User: A tryptophan on one of the target's strands, with acidic loops nearby, marks the site I am looking at. The target is a domain of human Ras GTPase-activating protein 1: GSSGSSGRRVRAILPYTKVPDTDEISFLKGDMFIVHNELEDGWMWVTNLRTDEQGLIVEDLVEEVSGPSSG

The starting design is a helical minibinder of 93 residues: SLNLYKRFLRRRLRRVRRRIRREKDPERLARAEAFEAVVEAFLAALPGIEDATAEEAAAIIAEVGGVVGPESYYFQLRARQFLLVLEYARENQ

Predicted complex (target, then binder):
């Protein structure tokens, strides 16, 4: 099977302001994301569920949302 | 921990270096190079220890600011994020 296919959810543990002219997105502490692909070097292509912005974030600034999500 | 922030910085550095190699717009290239310099300065200033006190963190920030310019936009964002990463790591231990 192909790698990078995931619907994982992660939550920002810190705020982040994107570097201009990059594919990054900015976010606030506590923002939730859907992870679409994991790229090399721990970068992830995600959608921020609050802003609907799609772009790159680094996994080091988020934590996996691992509690029960549905029964 | 400082290992967490170092991994973050290394990932940022690899990404921006790829952008620099492919960027043809001089203005965007200059901005990317300024950002790269800040990341490199932080990586060079961070110690090999896994944690830093508030005093040690302030000293690292001051050192980097002296190298890249303390009023640099990219420096101020990275310095603020550095402190927040340390705070988060302590709160989750």
């Amino acid at each position: 099977g192909s790698s990078g296919s995931s619907g994982r959810r992660v939550r920002a543990i810190l705020p982040y302001t994107k570097v201009p002219d990059t594919d990054e997105i900015s976010f606030l502490k506590g923002d939730m994301f859907i992870v679409h692909n994991e790229l090399e070097d721990g970068w992830m292509w995600v959608t921020n569920l609050r802003t609907d912005e799609q772009g790159l974030i680094v996994e080091d600034l988020v934590e996996e949302v691992s509690g029960p999500s549905s029964g | 921990s400082l290992n967490l922030y170092k991994r973050f910085l290394r990932r940022r550095l690899r990404r921006v270096r790829r952008r620099i190699r492919r960027e043809k717009d001089p203005e965007r290239l200059a901005r990317a190079e300024a950002f790269e310099a800040v990341v490199e300065a932080f990586l060079a200033a961070l110690p090999g220890i896994e944690d830093a006190t508030a005093e040690e963190a302030a000293a690292i920030i001051a050192e980097v600011g002296g190298v890249v310019g303390p009023e640099s936009y990219y420096f101020q964002l990275r310095a603020r994020q550095f402190l927040l990463v340390l705070e988060y790591a302590r709160e989750n231990q």

How do they meet?

Model: The binder's first helix lies across that tryptophan, Trp43, and the surrounding acids, while its second and fourth helices meet the target loop containing Tyr16. All structures and binding outcomes here are computed predictions, not measurements. Each candidate carries substitutions in the binder and is compared with the baseline, the best design so far.

User: Do glutamate in place of Arg19, tyrosine in place of Arg28 and phenylalanine in place of Tyr74 make the binder less effective?

Model: Yes, far less effective in the prediction, with no reliable bound arrangement. In the baseline, Arg28 forms a salt bridge with the target's Asp21, Arg19 grazes the same loop, and Tyr74 rests against the target's Val19 and Pro20. Losing two positive charges and adding an acid near Asp21 may be costly, but the three effects cannot be separated.

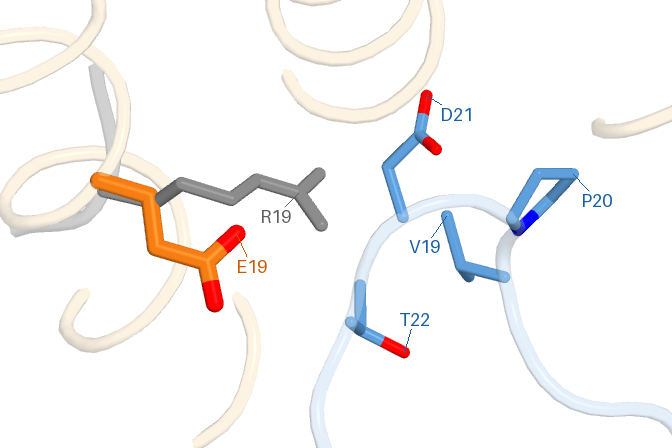
Glutamate in place of Arg19, overlaid on the baseline pose near Val19, Pro20, Asp21 and Thr22, with the old side chain gray, the new one orange and target residues blue. Only one of the repeated predictions is pictured each time, with dashes for its possible hydrogen bonds; the text counts only contacts that most of the models share.

User: With glycine in place of Asn3, phenylalanine in place of Arg78 and glutamate in place of Leu84, does the binder hold on as well?

Model: No, it is predicted to hold on less well. Position 3 makes no lasting contact either way, Phe78 loses arginine's faint touch on the target's Tyr16 and Thr17, and Glu84 still meets the target's Pro15. Contacts along the first helix also shift, so no single cause stands out.

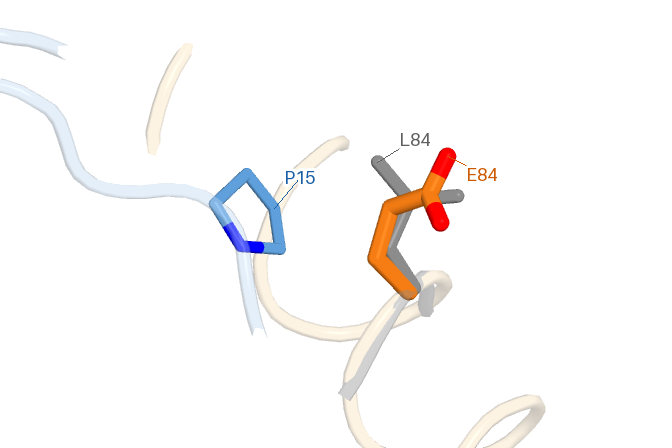
Glutamate in place of Leu84 beside the target's Pro15, with the old binder overlaid on the new pose.

User: My colleague thinks isoleucine in place of Arg7 weakens binding. Is that so?

Model: The prediction agrees, by a wide margin, and yields no dependable complex. Arg7 only brushes the target's Asp60, so direct contact explains little. Its charge may help attract this acidic surface.

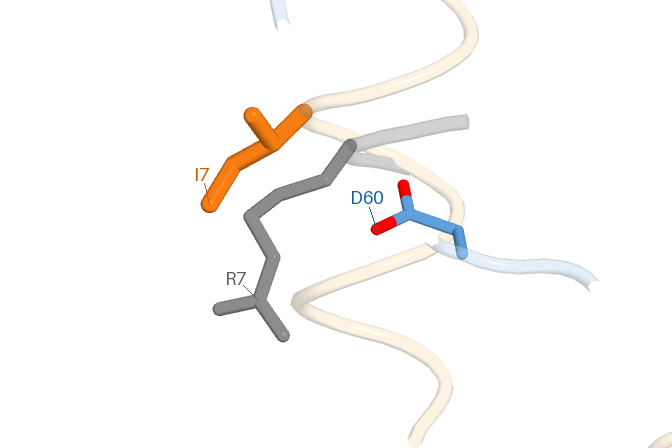
Isoleucine in place of Arg7, overlaid on the baseline pose near the target's Asp60.

User: Is binding tighter or looser with phenylalanine in place of Leu4 and leucine in place of Arg11?

Model: Looser, as modelled, and the placement is uncertain. Leu4 lies against the target's Asp60. Arg11 bridges to the target's Glu59 and Asp60, hydrogen-bonds to the Asp41 backbone and touches Trp43. A leucine side chain can supply neither salt bridges nor hydrogen bonds, though Phe4 may share the blame.

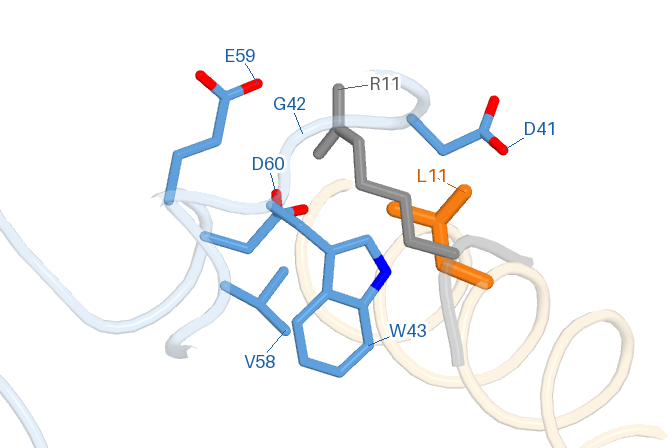
Leucine in place of Arg11 among the target's Asp41, Trp43, Glu59 and Asp60.

User: Are tyrosine in place of Arg11 and histidine in place of Tyr74 an improvement?

Model: No, a large predicted regression, without a trustworthy pose. Tyrosine lacks Arg11's charge for the target's acids, and histidine offers a smaller, more polar ring to the target's Val19 and Pro20. Either could matter.

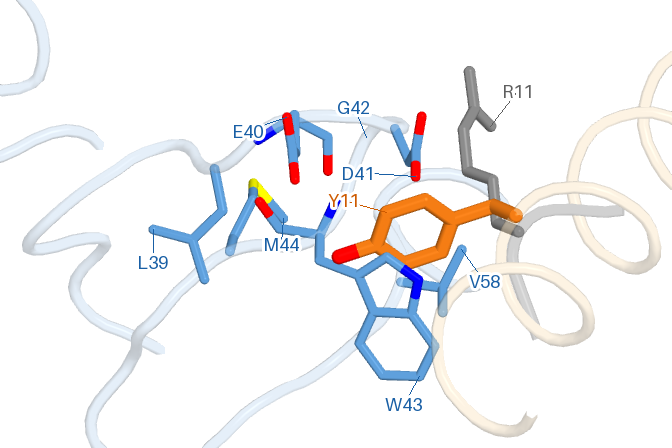
Tyrosine in place of Arg11, overlaid on the baseline pose near the target's Asp41, Gly42, Trp43 and Val58.

User: What is the expected outcome of leucine in place of Arg11 alone?

Model: Likely severely impaired, with no settled binding mode. This isolates position 11, and suggests that a hydrophobic side chain cannot replace a positive charge amid the target's Asp41, Glu59 and Asp60.

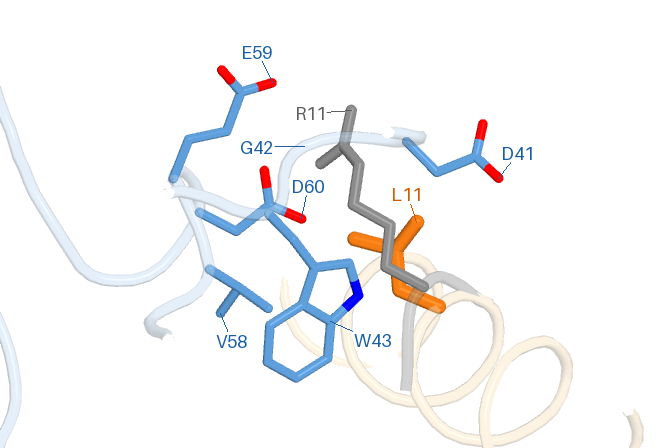
Leucine in place of Arg11 beside the target's Asp41, Val58, Glu59 and Asp60.

User: Does leucine in place of Tyr74 make the binder less effective?

Model: Yes, much less effective by prediction, and no convincing complex emerges. Leucine is hydrophobic too, so the target's Val19 and Pro20 may need tyrosine's particular shape or hydroxyl. Flat aromatic rings often stack well against proline.

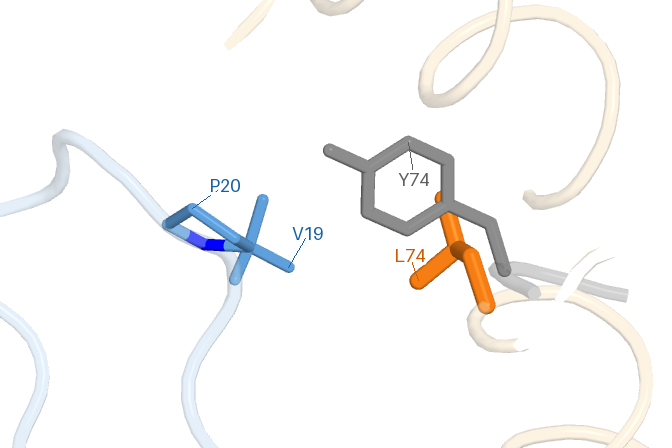
Leucine in place of Tyr74, overlaid on the baseline pose near the target's Val19 and Pro20.

User: Does the binder hold on as well with leucine in place of Glu91?

Model: No, its modelled hold is far weaker, and its position is unresolved. Glu91 only skims the target's Lys29. A charge attraction may be lost, but so slight a contact does not explain so large a drop.

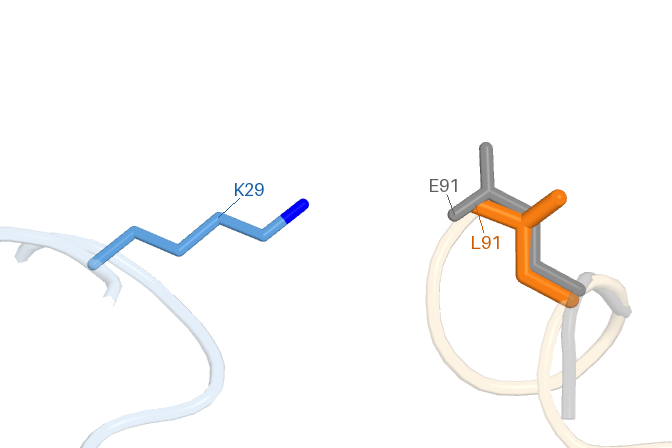
Leucine in place of Glu91, overlaid on the baseline pose near the target's Lys29.

User: My colleague expects poorer binding with proline in place of Arg11, lysine in place of Arg12 and lysine in place of Arg18. Do you?

Model: Yes, predicted binding is far poorer, with no credible docking. In the baseline, Arg12 pairs with the target's Glu24 and hydrogen-bonds to Tyr16, while Arg18 pairs with the target's Glu40 and Asp41. The lysines keep those charges. Proline removes Arg11's charge and tends to break helices, making it the likeliest cause, though it is not isolated.

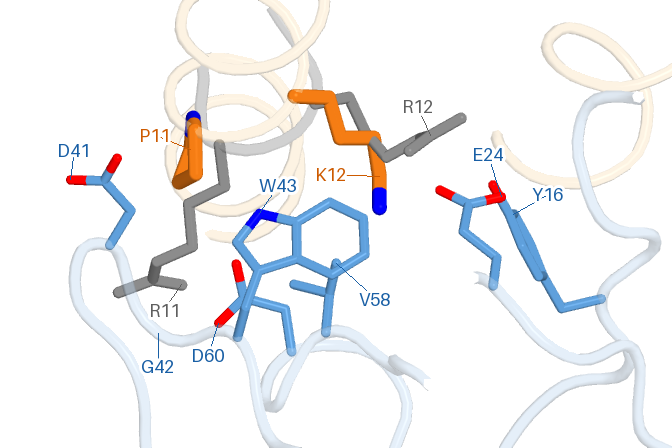
Proline in place of Arg11 and lysine in place of Arg12, overlaid on the baseline pose near the target's Tyr16, Glu24, Trp43 and Asp60.

User: Does tyrosine in place of Arg78 bind more tightly or more loosely?

Model: More tightly in the prediction, and it becomes the baseline. Where arginine only grazes the target's Tyr16 and Thr17, Tyr78 hydrogen-bonds to Tyr16 and leans on Val19. That apparently outweighs a few contacts lost by the binder's Phe8 and Arg11. The hydroxyl may matter, since the earlier Phe78, with other substitutions alongside, makes no steady contact.

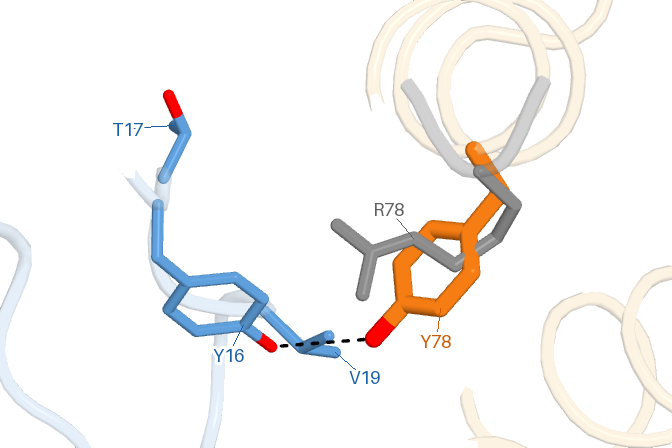
Tyrosine in place of Arg78 beside the target's Tyr16, Thr17 and Val19.

User: Do glutamine in place of Arg12, asparagine in place of Glu71 and aspartate in place of Leu84 improve on that?

Model: Yes, a predicted improvement, and all three carry forward. Gln12 trades the salt bridge to the target's Glu24 for a hydrogen bond while keeping the Tyr16 bond and Trp43 contact, so charge seems dispensable here. Position 71 stays off the interface, and Asp84 meets the target's Pro15 as leucine does. These contacts do not clearly account for the gain.

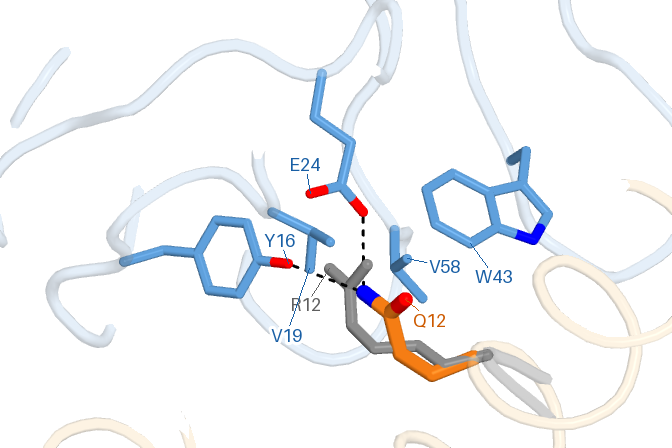
Glutamine in place of Arg12 among the target's Tyr16, Glu24 and Trp43.

User: What should I expect from glutamine in place of Arg11?

Model: Binding is likely to be greatly impaired. Arg11 now forms salt bridges with the target's Asp41, Glu59 and Asp60, whereas Gln11 hardly reaches Asp60. The binder's Arg18 picks up Asp41 without making up the loss. Polarity alone seems insufficient at position 11.

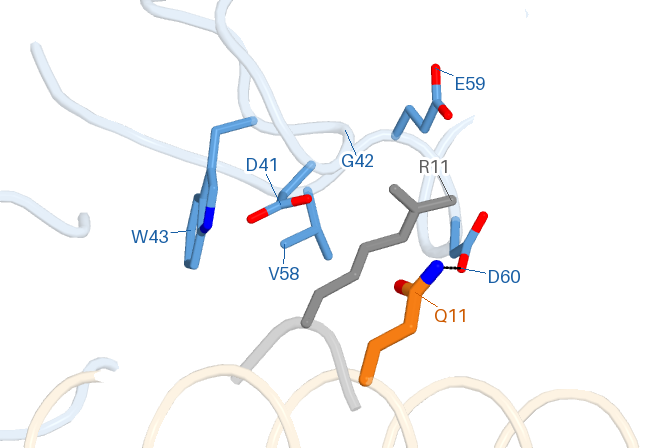
Glutamine in place of Arg11 near the target's Asp41, Glu59 and Asp60.

User: Do glutamate in place of Ala34 and leucine in place of Gln81 make the binder less effective?

Model: No, it is predicted to be more effective, and both enter the baseline. Position 34 makes no steady target contact either way. Leu81 lies against the target's Tyr16, as glutamine does, and the binder's Tyr78 recovers a Val19 contact missing from the previous baseline. A nonpolar neighbor plausibly suits the Tyr16 ring better, though Glu34 may contribute.

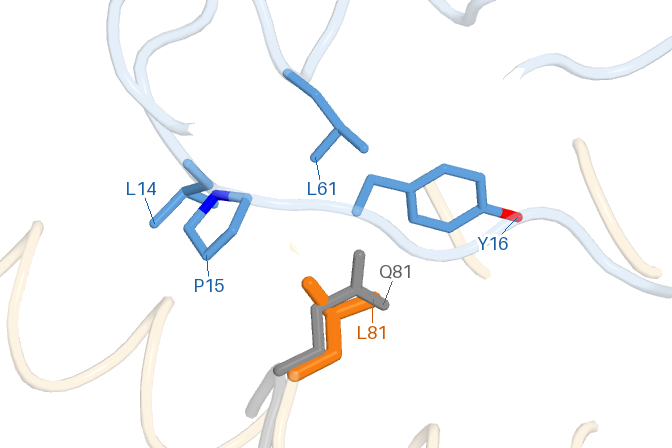
Leucine in place of Gln81 near the target's Leu14, Pro15, Tyr16 and Leu61.

User: With alanine in place of Leu77 and glutamate in place of Leu81, does it hold on as well?

Model: No, the computed hold is far weaker. Ala77 loses leucine's contact with the target's Thr17, Glu81 sets a charge against the target's Tyr16, and the binder's Tyr78 slips off Val19. Together they probably strip this loop of hydrophobic cover.

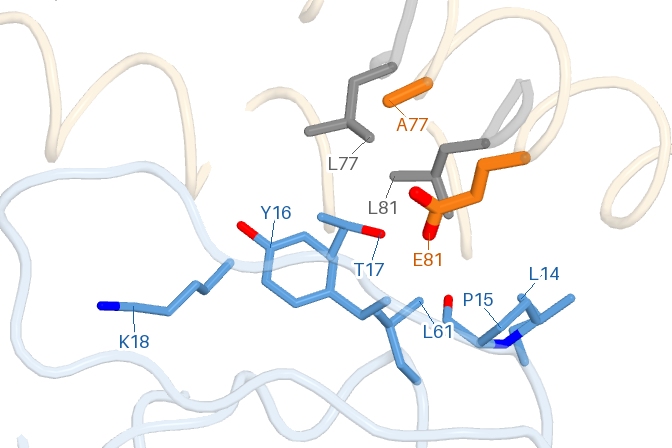
Glutamate in place of Leu81 and alanine in place of Leu77 along the target's Pro15, Tyr16 and Thr17.

User: My colleague suspects that leucine in place of Arg11 with methionine in place of Tyr74 binds more poorly. Do you agree?

Model: Yes, the prediction supports your colleague. Leu11 touches only the target's Asp41 and forms no salt bridges, although the binder's Arg7 steps in at Glu59 and Asp60. Met74 reaches the target's Val19 as well as Pro20. The missing charge at position 11 again seems the likelier cause.

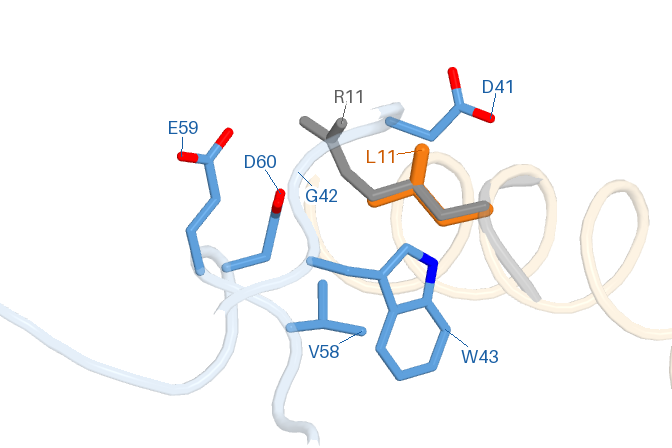
Leucine in place of Arg11 facing the target's Asp41, Gly42, Glu59 and Asp60.

User: Is binding tighter or looser with lysine in place of Arg11 and isoleucine in place of Leu77?

Model: Neither; it is predicted to be about the same, so the baseline stays. Lys11 keeps the salt bridges to the target's Glu59 and Asp60, though not the salt bridge or backbone hydrogen bond to Asp41. Ile77 still touches the target's Thr17. Positive charge seems to be the main requirement at position 11.

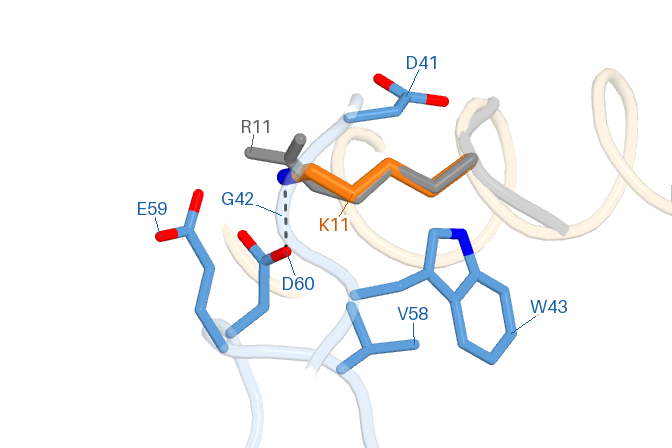
Lysine in place of Arg11 among the target's Asp41, Val58, Glu59 and Asp60.

User: Are histidine in place of Gln12, glutamine in place of Arg19 and methionine in place of Leu77 an improvement?

Model: No, a predicted regression. His12 keeps glutamine's contacts with the target's Tyr16, Glu24 and Trp43, and Met77 adds the target's Val19 to its Thr17 contact. Gln19 gives up a faint approach to the target's Asp21. The lost charge might matter, but the contacts offer no clear explanation.

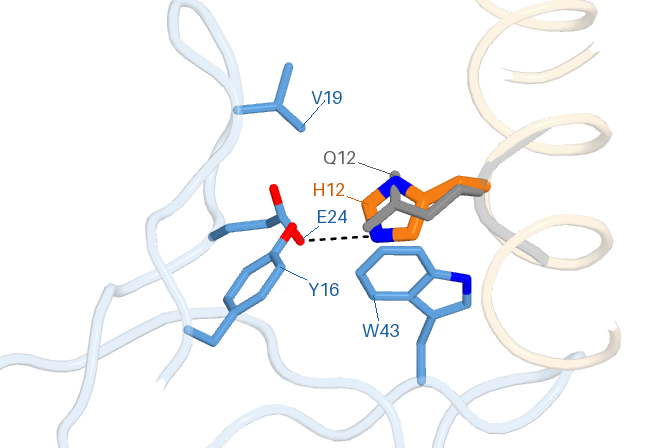
Histidine in place of Gln12 beside the target's Tyr16, Glu24 and Trp43.

User: What is the outlook for glutamine in place of Arg14 and proline in place of Asp84?

Model: Binding is likely impaired. Gln14 hydrogen-bonds to the target's Asp41 where arginine makes a salt bridge, and Arg11 loses its bridge there too. Pro84 shifts from the target's Pro15 to Leu14, while the binder's Tyr88 leaves Ile13 and Leu14, perhaps because proline distorts the helix. Either substitution could be responsible.

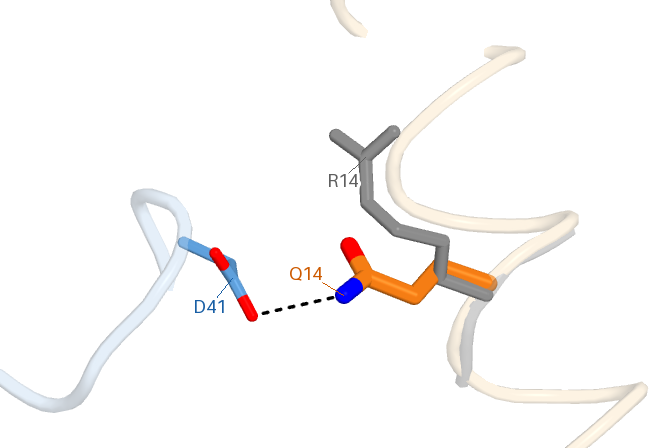
Glutamine in place of Arg14 beside the target's Asp41.

User: Which design is best overall, and what does this target want?

Model: The best carries Gln12, Glu34, Asn71, Tyr78, Leu81 and Asp84. Its modelled interface is confident, and its predicted binding is far better than the starting design's: SLNLYKRFLRRQLRRVRRRIRREKDPERLARAEEFEAVVEAFLAALPGIEDATAEEAAAIIAEVGGVVGPNSYYFQLYARLFLDVLEYARENQ

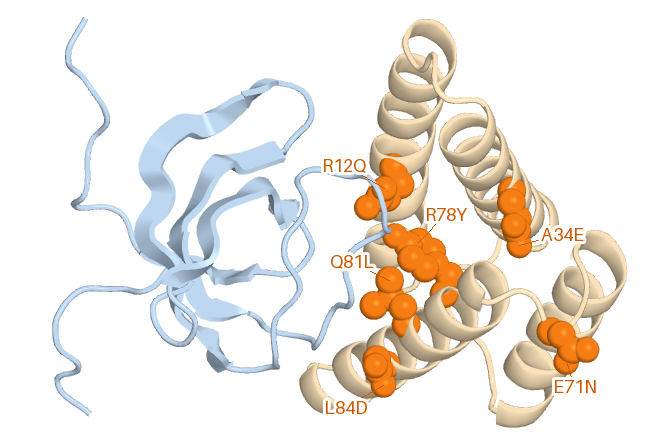
The final complex, with the target pale blue, the binder pale orange and side chains that differ from the start as orange spheres.

The predictions favor positive charge facing the target's Asp41, Glu59 and Asp60: arginine, or apparently lysine, at binder position 11, flanked by Arg7 and Arg14. Binder Arg28 and Arg31 pair with the target's Asp21, while neutral Gln12 can hydrogen-bond to Tyr16 and Glu24 beside Trp43.

Along the target's Tyr16 loop, they favor aromatic and hydrophobic binder side chains: Phe8 and Leu81 against Tyr16, Tyr78 hydrogen-bonded to it, Tyr74 on Pro20, and leucine or isoleucine at 77 against Thr17.

They disfavor an uncharged residue at position 11, and leucine at 74. Candidates with proline in a contacting helix, or with alanine at 77 and an acid at 81, also fare poorly. Even the lightly engaged Arg7 and Glu91 are best kept, since replacing either with a hydrophobic residue sharply lowers predicted binding.